Researcher: The target is a copper resistance CopC family protein from a candidate division NC10 bacterium.

Target sequence: MSPRALRLALAVAAGIIWACETGIPPAQGHAIILESEPRQDATVATPKRLVLRFNSRLEKPLCSVQLVGGPRQRPVALLRPEADAAPDTLAYPLPPLEPGSYKVRWKVMAADGHVTEGAVPFTVTGAAPAQK

Starting minibinder: MEWLRRLWRRFAGGPGRMSDAELERELRKLYSPGEARQIVRMFRILRDIVANASPEESEYRFQDFAAWVARKHPLQ

Here is the predicted structure of the unmutated complex.
């Protein structure tokens, strides 16, 4: 077992014990978004996934993510979130997006039951130089 | 869990929807008062999430939610 796999296994086991034991609180406080793909206010050419990572484990059945945008500012249908994402992460494959402005609206429940919400705006362009 | 699904259908469904208070009373048959209140809060959140969802999305979300309830509030 590689050192990375061992550390991951230990982190998962610790999280399970922490979440499963009555009287041992899960991560405290509101879920705060730490990273997103696309990043907030980024301009990207062909984003293939929407990834939102938080500072704590999520109660994923009670989380929702909506994407609105494009030239007509319409909802973009998202598939079921990827089941193999880490407990603190929501990830979605993206359909091809037309150039335009987009906004991700997220509403998530942290393991301690607090609900937070926010938005991640980004722009899709048809002419990004890095996407030759 | 058929019993939880019956409550869900009545709480999230159409005419004659079960009120929060009625849901809490039913949940208290199996759960403590604190647990019942928490589950009512979660039912409300789920109902908002699925308000504009397809039948397929509503079903898998309820299945995931029911599994979550069993983990967070196990029955003896």
């Amino acid at each position: 077992m590689s050192p990375r796999a061992l550390r991951l296994a230990l982190a998962v086991a610790a999280g399970i014990i922490w979440a499963c034991e009555t009287g041992i609180p899960p991560a405290q406080g509101h879920a705060i978004i730490l990273e997103s793909e696309p990043r907030q206010d980024a301009t990207v050419a062909t984003p293939k996934r929407l990834v939102l990572r938080f500072n704590s484990r999520l109660e994923k059945p009670l989380c929702s993510v909506q994407l609105v945008g494009g030239p007509r500012q319409r909802p973009v249908a998202l598939l079921r979130p990827e089941a193999d994402a880490a407990p603190d992460t929501l990830a979605y494959p993206l359909p091809p997006l037309e150039p335009g402005s987009y906004k991700v609206r997220w509403k998530v429940m942290a393991a301690d039951g607090h609900v937070t919400e926010g938005a991640v705006p980004f722009t899709v362009t048809g002419a990004a130089p890095a996407q030759k | 869990m058929e019993w939880l699904r019956r409550l869900w259908r009545r709480f999230a469904g159409g005419p004659g929807r079960m009120s929060d208070a009625e849901l809490e009373r039913e949940l208290r048959k199996l759960y403590s008062p604190g647990e019942a209140r928490q589950i009512v809060r979660m039912f409300r959140i789920l109902r908002d999430i699925v308000a504009n969802a397809s039948p397929e999305e509503s079903e898998y979300r309820f299945q995931d939610f029911a599994a979550w309830v069993a983990r967070k509030h196990p029955l003896q």

Modeller: All structures and outcomes here are model predictions, untested by experiment.

Researcher: Tell me if Y60R+V69F in the binder compromises binding.

Modeller: It doesn't; predicted binding strengthens, and this becomes the baseline. In helix 4, Y60 rests against target R80, whereas R60 puts a like charge beside it. Position 69 makes no lasting contact either way, so the contacts don't explain the gain.

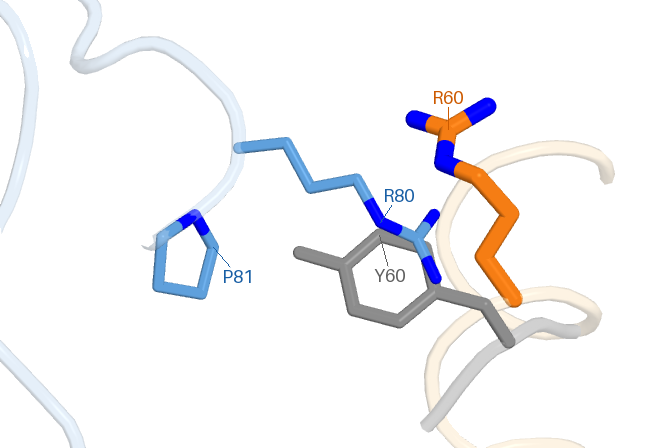
Y60R near target R80 and P81, with the old side chain gray, the new one orange and target residues blue. Each close-up shows one of several predicted models, with close polar atoms joined by dashes; the text counts only contacts that most of the models share.

Researcher: Should I prioritize D64H+W68A when choosing which binders to make?

Modeller: No, predicted binding falls sharply, with no reliable pose. In helix 4, D64 only grazes target P61, but W68 hydrogen-bonds to target E59 and covers E59, P61 and L62. Losing that ring is the likelier cause, though the swaps aren't separated.

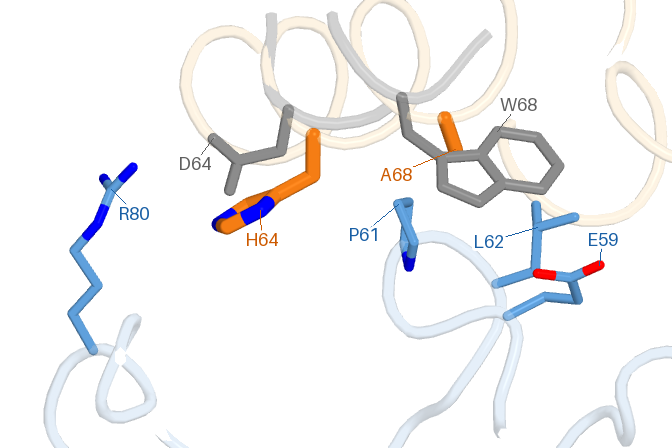
D64H+W68A overlaid on the earlier pose, with target E59, P61, L62 and R80.

Researcher: How would binding shift if the binder took on R61N?

Modeller: It would likely weaken. From helix 4, R61 hydrogen-bonds to the backbone of target C63. Asparagine makes no stable contact, probably because it is too short.

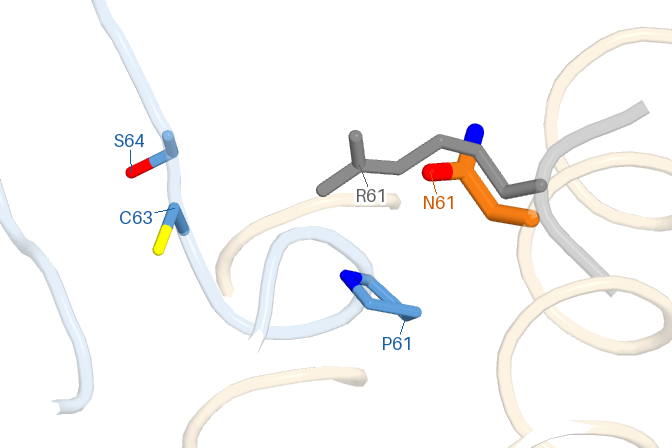
R61N with target P61, C63 and S64.

Researcher: Should R60H+W68F be considered a gain-of-binding variant?

Modeller: No, it is predicted to lose a lot of binding. H60 removes the like charge near target R80 but contacts nothing steadily. F68 still meets target E59 and P61, yet loses L62 and, lacking tryptophan's ring NH, the hydrogen bond to E59. The pose also moves, and either swap could contribute.

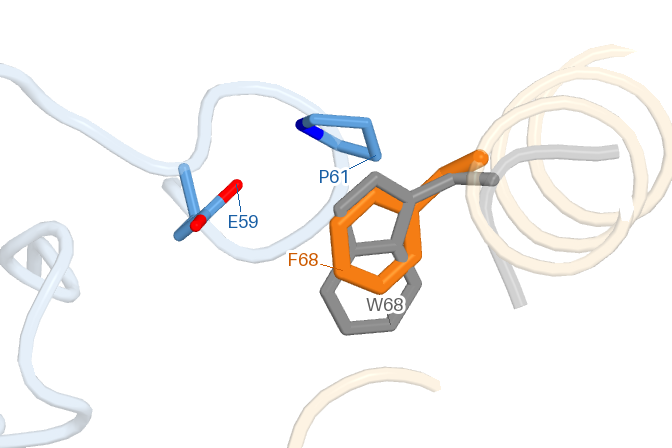
W68F with target E59 and P61, the old binder overlaid on the new pose.

Researcher: Which direction does affinity move with I45N+L46I?

Modeller: Steeply downward in the prediction, with no convincing pose. In helix 3, I45 lies against target L62, while L46 just brushes target P61 and L62. Polar asparagine probably suits that greasy contact poorly, though L46I may share the blame.

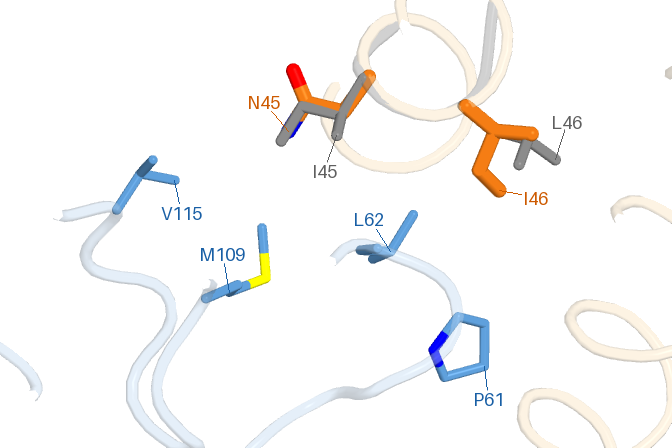
I45N+L46I overlaid on the earlier pose, with target P61, L62, M109 and V115.

Researcher: Evaluate the effect of F65W on affinity.

Modeller: Predicted affinity decreases. Both rings press on target L62 from helix 4, but the pose changes with tryptophan, suggesting that the larger ring doesn't fit the same space.

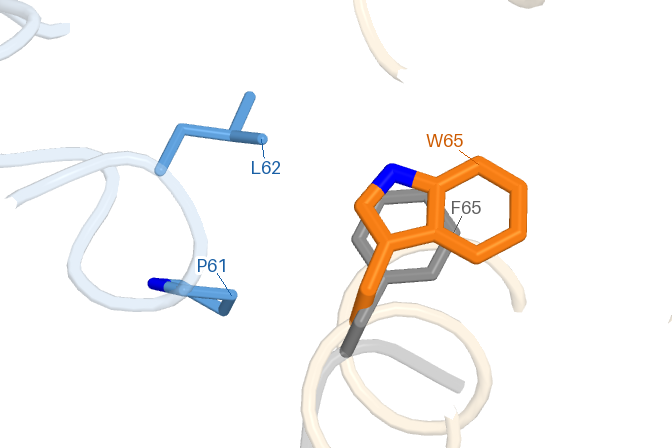
F65W with target P61 and L62.

Researcher: Tell me if R41T+R60Q compromises binding.

Modeller: Yes, modelled binding is compromised. R41, in helix 3, hydrogen-bonds to the backbone of target G113, while the shorter threonine merely skims target V115. Q60 hardly reaches target R80, and binder R61 loses its bond to target C63. The lost backbone bonds plausibly outweigh any relief of charge repulsion.

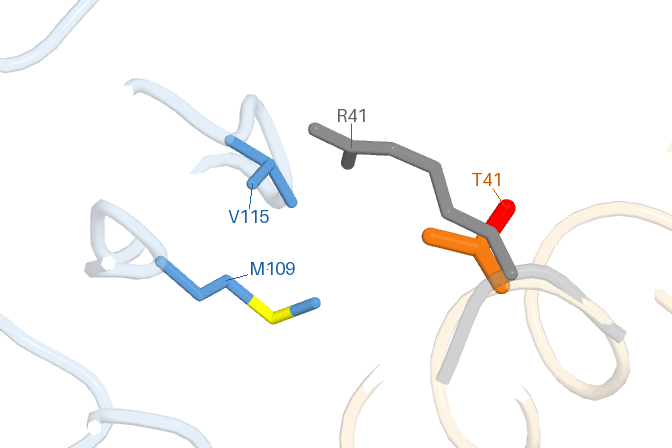
R41T with target M109 and V115, the old binder overlaid on the new pose.

Researcher: Should I prioritize I49R?

Modeller: No, expected binding drops greatly, and no dependable pose emerges. I49 in helix 3 is another hydrophobic contact with target L62, where a long, charged side chain is probably hard to bury.

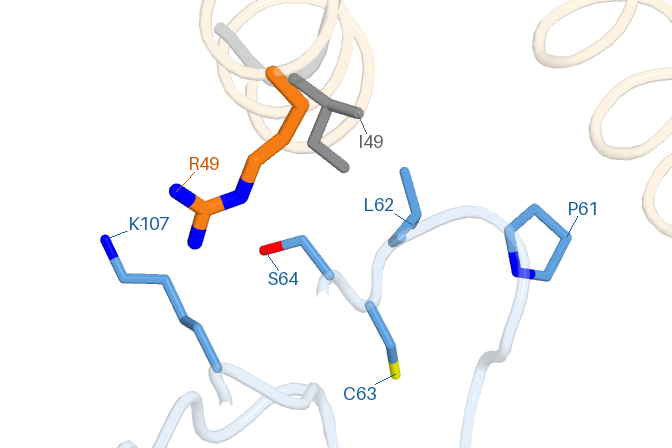
I49R overlaid on the earlier pose, with target P61, L62, C63, S64 and K107.

Researcher: How would binding shift with A70E+H73L?

Modeller: It is predicted to strengthen, making this the new baseline. Position 70 is in helix 4 and position 73 in the loop after it. Neither holds a target contact before or after, so the interface offers no explanation and neither swap alone gets the credit.

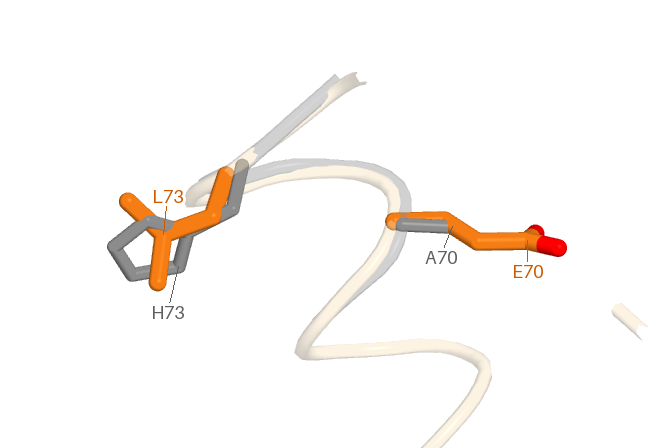
A70E+H73L, the old binder overlaid on the new pose, with no target residue close enough to draw.

Researcher: Is I45L+W68R a gain-of-binding variant?

Modeller: No, the computed loss is large, with no trustworthy pose. Leucine keeps position 45 hydrophobic where I45 meets target L62. Arginine could in principle pair with target E59, but probably can't replace W68's broad ring over target P61 and L62. Neither swap is isolated here.

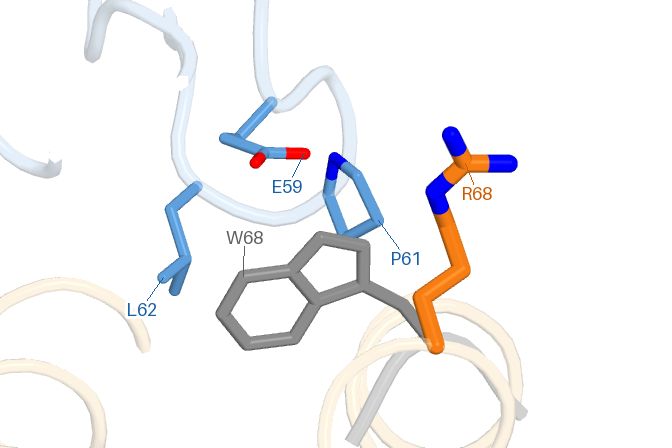
W68R overlaid on the earlier pose, with target E59, P61 and L62.

Researcher: Which way does affinity move with R61T?

Modeller: Far downward, the model says, and the pose becomes uncertain. In the current baseline, R61 hydrogen-bonds to the backbones of both target P61 and C63. Threonine, like asparagine, presumably lacks the reach.

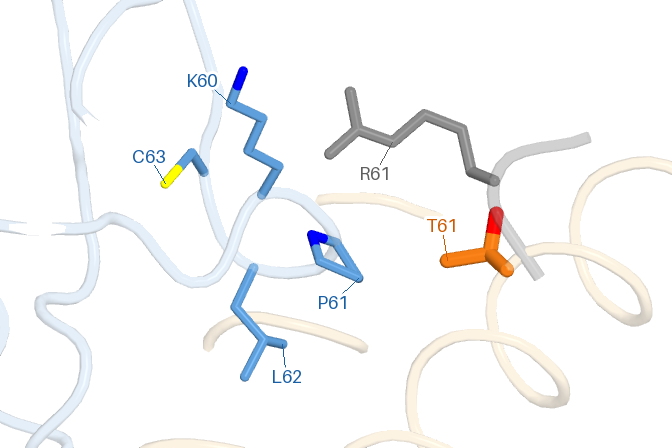
R61T with target K60, P61, L62 and C63.

Researcher: Evaluate the effect of M42Y on affinity.

Modeller: Predicted affinity increases, and the baseline takes on this swap. In helix 3, M42 touches target L62, while tyrosine spans target L62 and M109. Binder K72 also gains a hydrogen bond to the backbone of target A111. The ring probably covers the hydrophobic patch more fully.

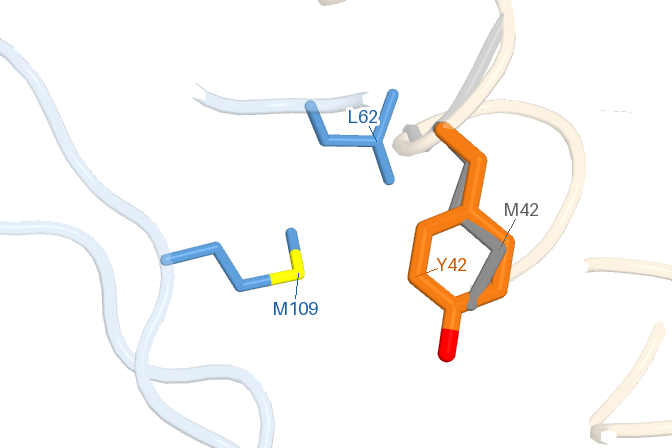
M42Y with target L62 and M109, the old binder overlaid on the new pose.

Researcher: Tell me if I45V compromises binding.

Modeller: No, predicted binding is about the same, and the baseline keeps I45. Valine retains target L62 and adds M109, and binder L46 settles against L62. However, binder R41 loses its bond to target G113, and binder R60 its packing against target R80. These changes may roughly cancel.

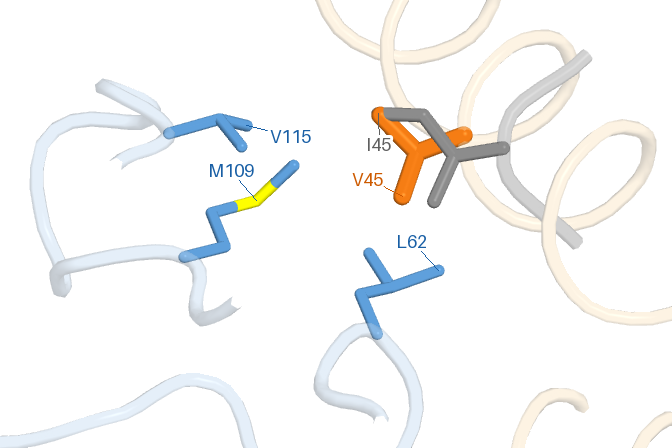
I45V with target L62, M109 and V115.

Researcher: Should I prioritize L75D?

Modeller: No, modelled binding falls. Neither residue has a lasting target contact from the binder's C-terminal tail. Yet binder R60 loses its packing on target R80, and binder R61 and K72 lose their bonds to target P61 and A111, respectively. The effect looks indirect, and its cause is unclear.

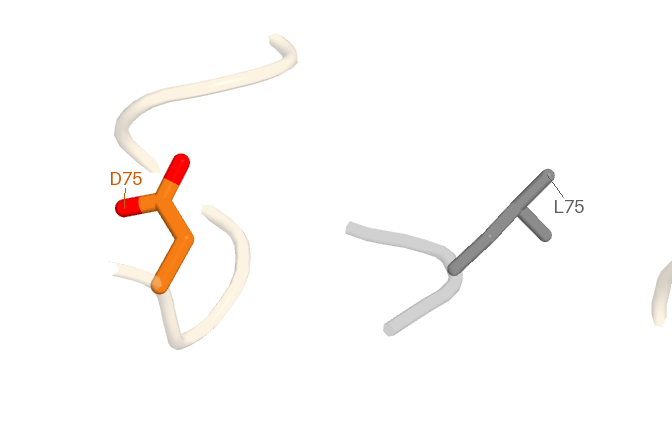
L75D, the old binder overlaid on the new pose, with no target residue close enough to draw.

Researcher: How would binding shift with Y31F?

Modeller: It is expected to weaken. Y31 sits in a binder loop with no stable target contact. Without the hydroxyl, F31 meets target A9, but the pose moves and binder K72 loses its bond to target A111. The new contact may come at the main site's expense.

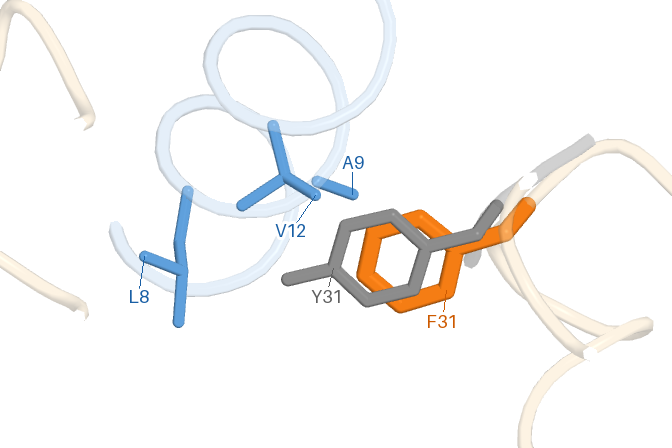
Y31F with target L8, A9 and V12, the old binder overlaid on the new pose.

Researcher: Should I45M+K72E be considered a gain-of-binding variant?

Modeller: No, predicted binding drops heavily. M45 extends from target L62 to K107, M109 and V115, and binder D48 gains a salt bridge to target K107. But E72, in helix 4, loses lysine's salt bridge to target E59 and its bond to target A111. Hydrogen bonds from binder R41, R61 and W68 to target G113, P61 and E59, respectively, also vanish. Charge reversal near E59 is the likelier cause, though methionine may contribute.

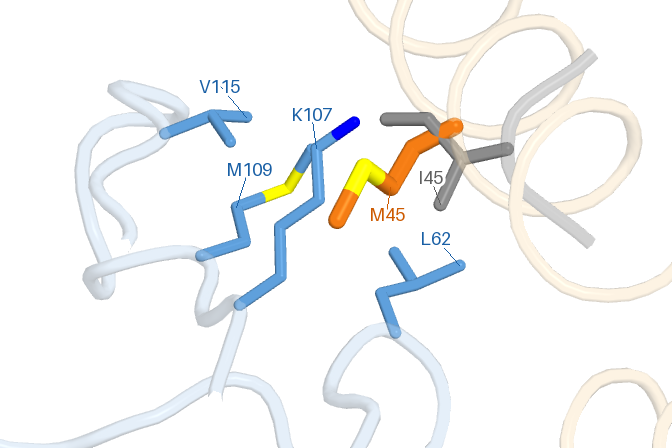
I45M with target L62, K107, M109 and V115.

Researcher: Which design is best overall?

Modeller: The one carrying M42Y+Y60R+V69F+A70E+H73L. It is predicted to bind far better than the start, with a confidently modelled interface.

Final sequence: MEWLRRLWRRFAGGPGRMSDAELERELRKLYSPGEARQIVRYFRILRDIVANASPEESERRFQDFAAWFERKLPLQ

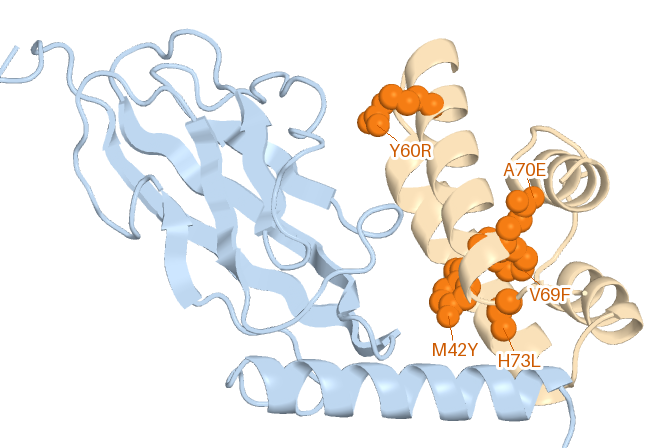
The final complex, target pale blue and binder pale orange, with side chains that differ from the start as orange spheres.

Researcher: What does this target want from a binder?

Modeller: The predictions favor hydrophobic cover around target L62, supplied by binder Y42, I45, I49, F65 and W68. Tyrosine at 42 also reaches target M109, valine is tolerated at 45, and phenylalanine suits 65 better than tryptophan. W68 combines packing with a hydrogen bond to target E59, and every variant replacing it fares much worse, though each carries a second swap.

Around that patch, they favor long, positive side chains on the binder: R41 for the target's G113 backbone, R61 for its P61 and C63 backbone, and K72 for its E59 and A111. Binder D64 and R60 rest against target P61 and R80, with less evidence about what those positions need.

The predictions argue against polar or charged residues facing target L62, short side chains at binder position 61 and an acid at 72. They also favor keeping binder Y31 and L75, although neither steadily touches the target.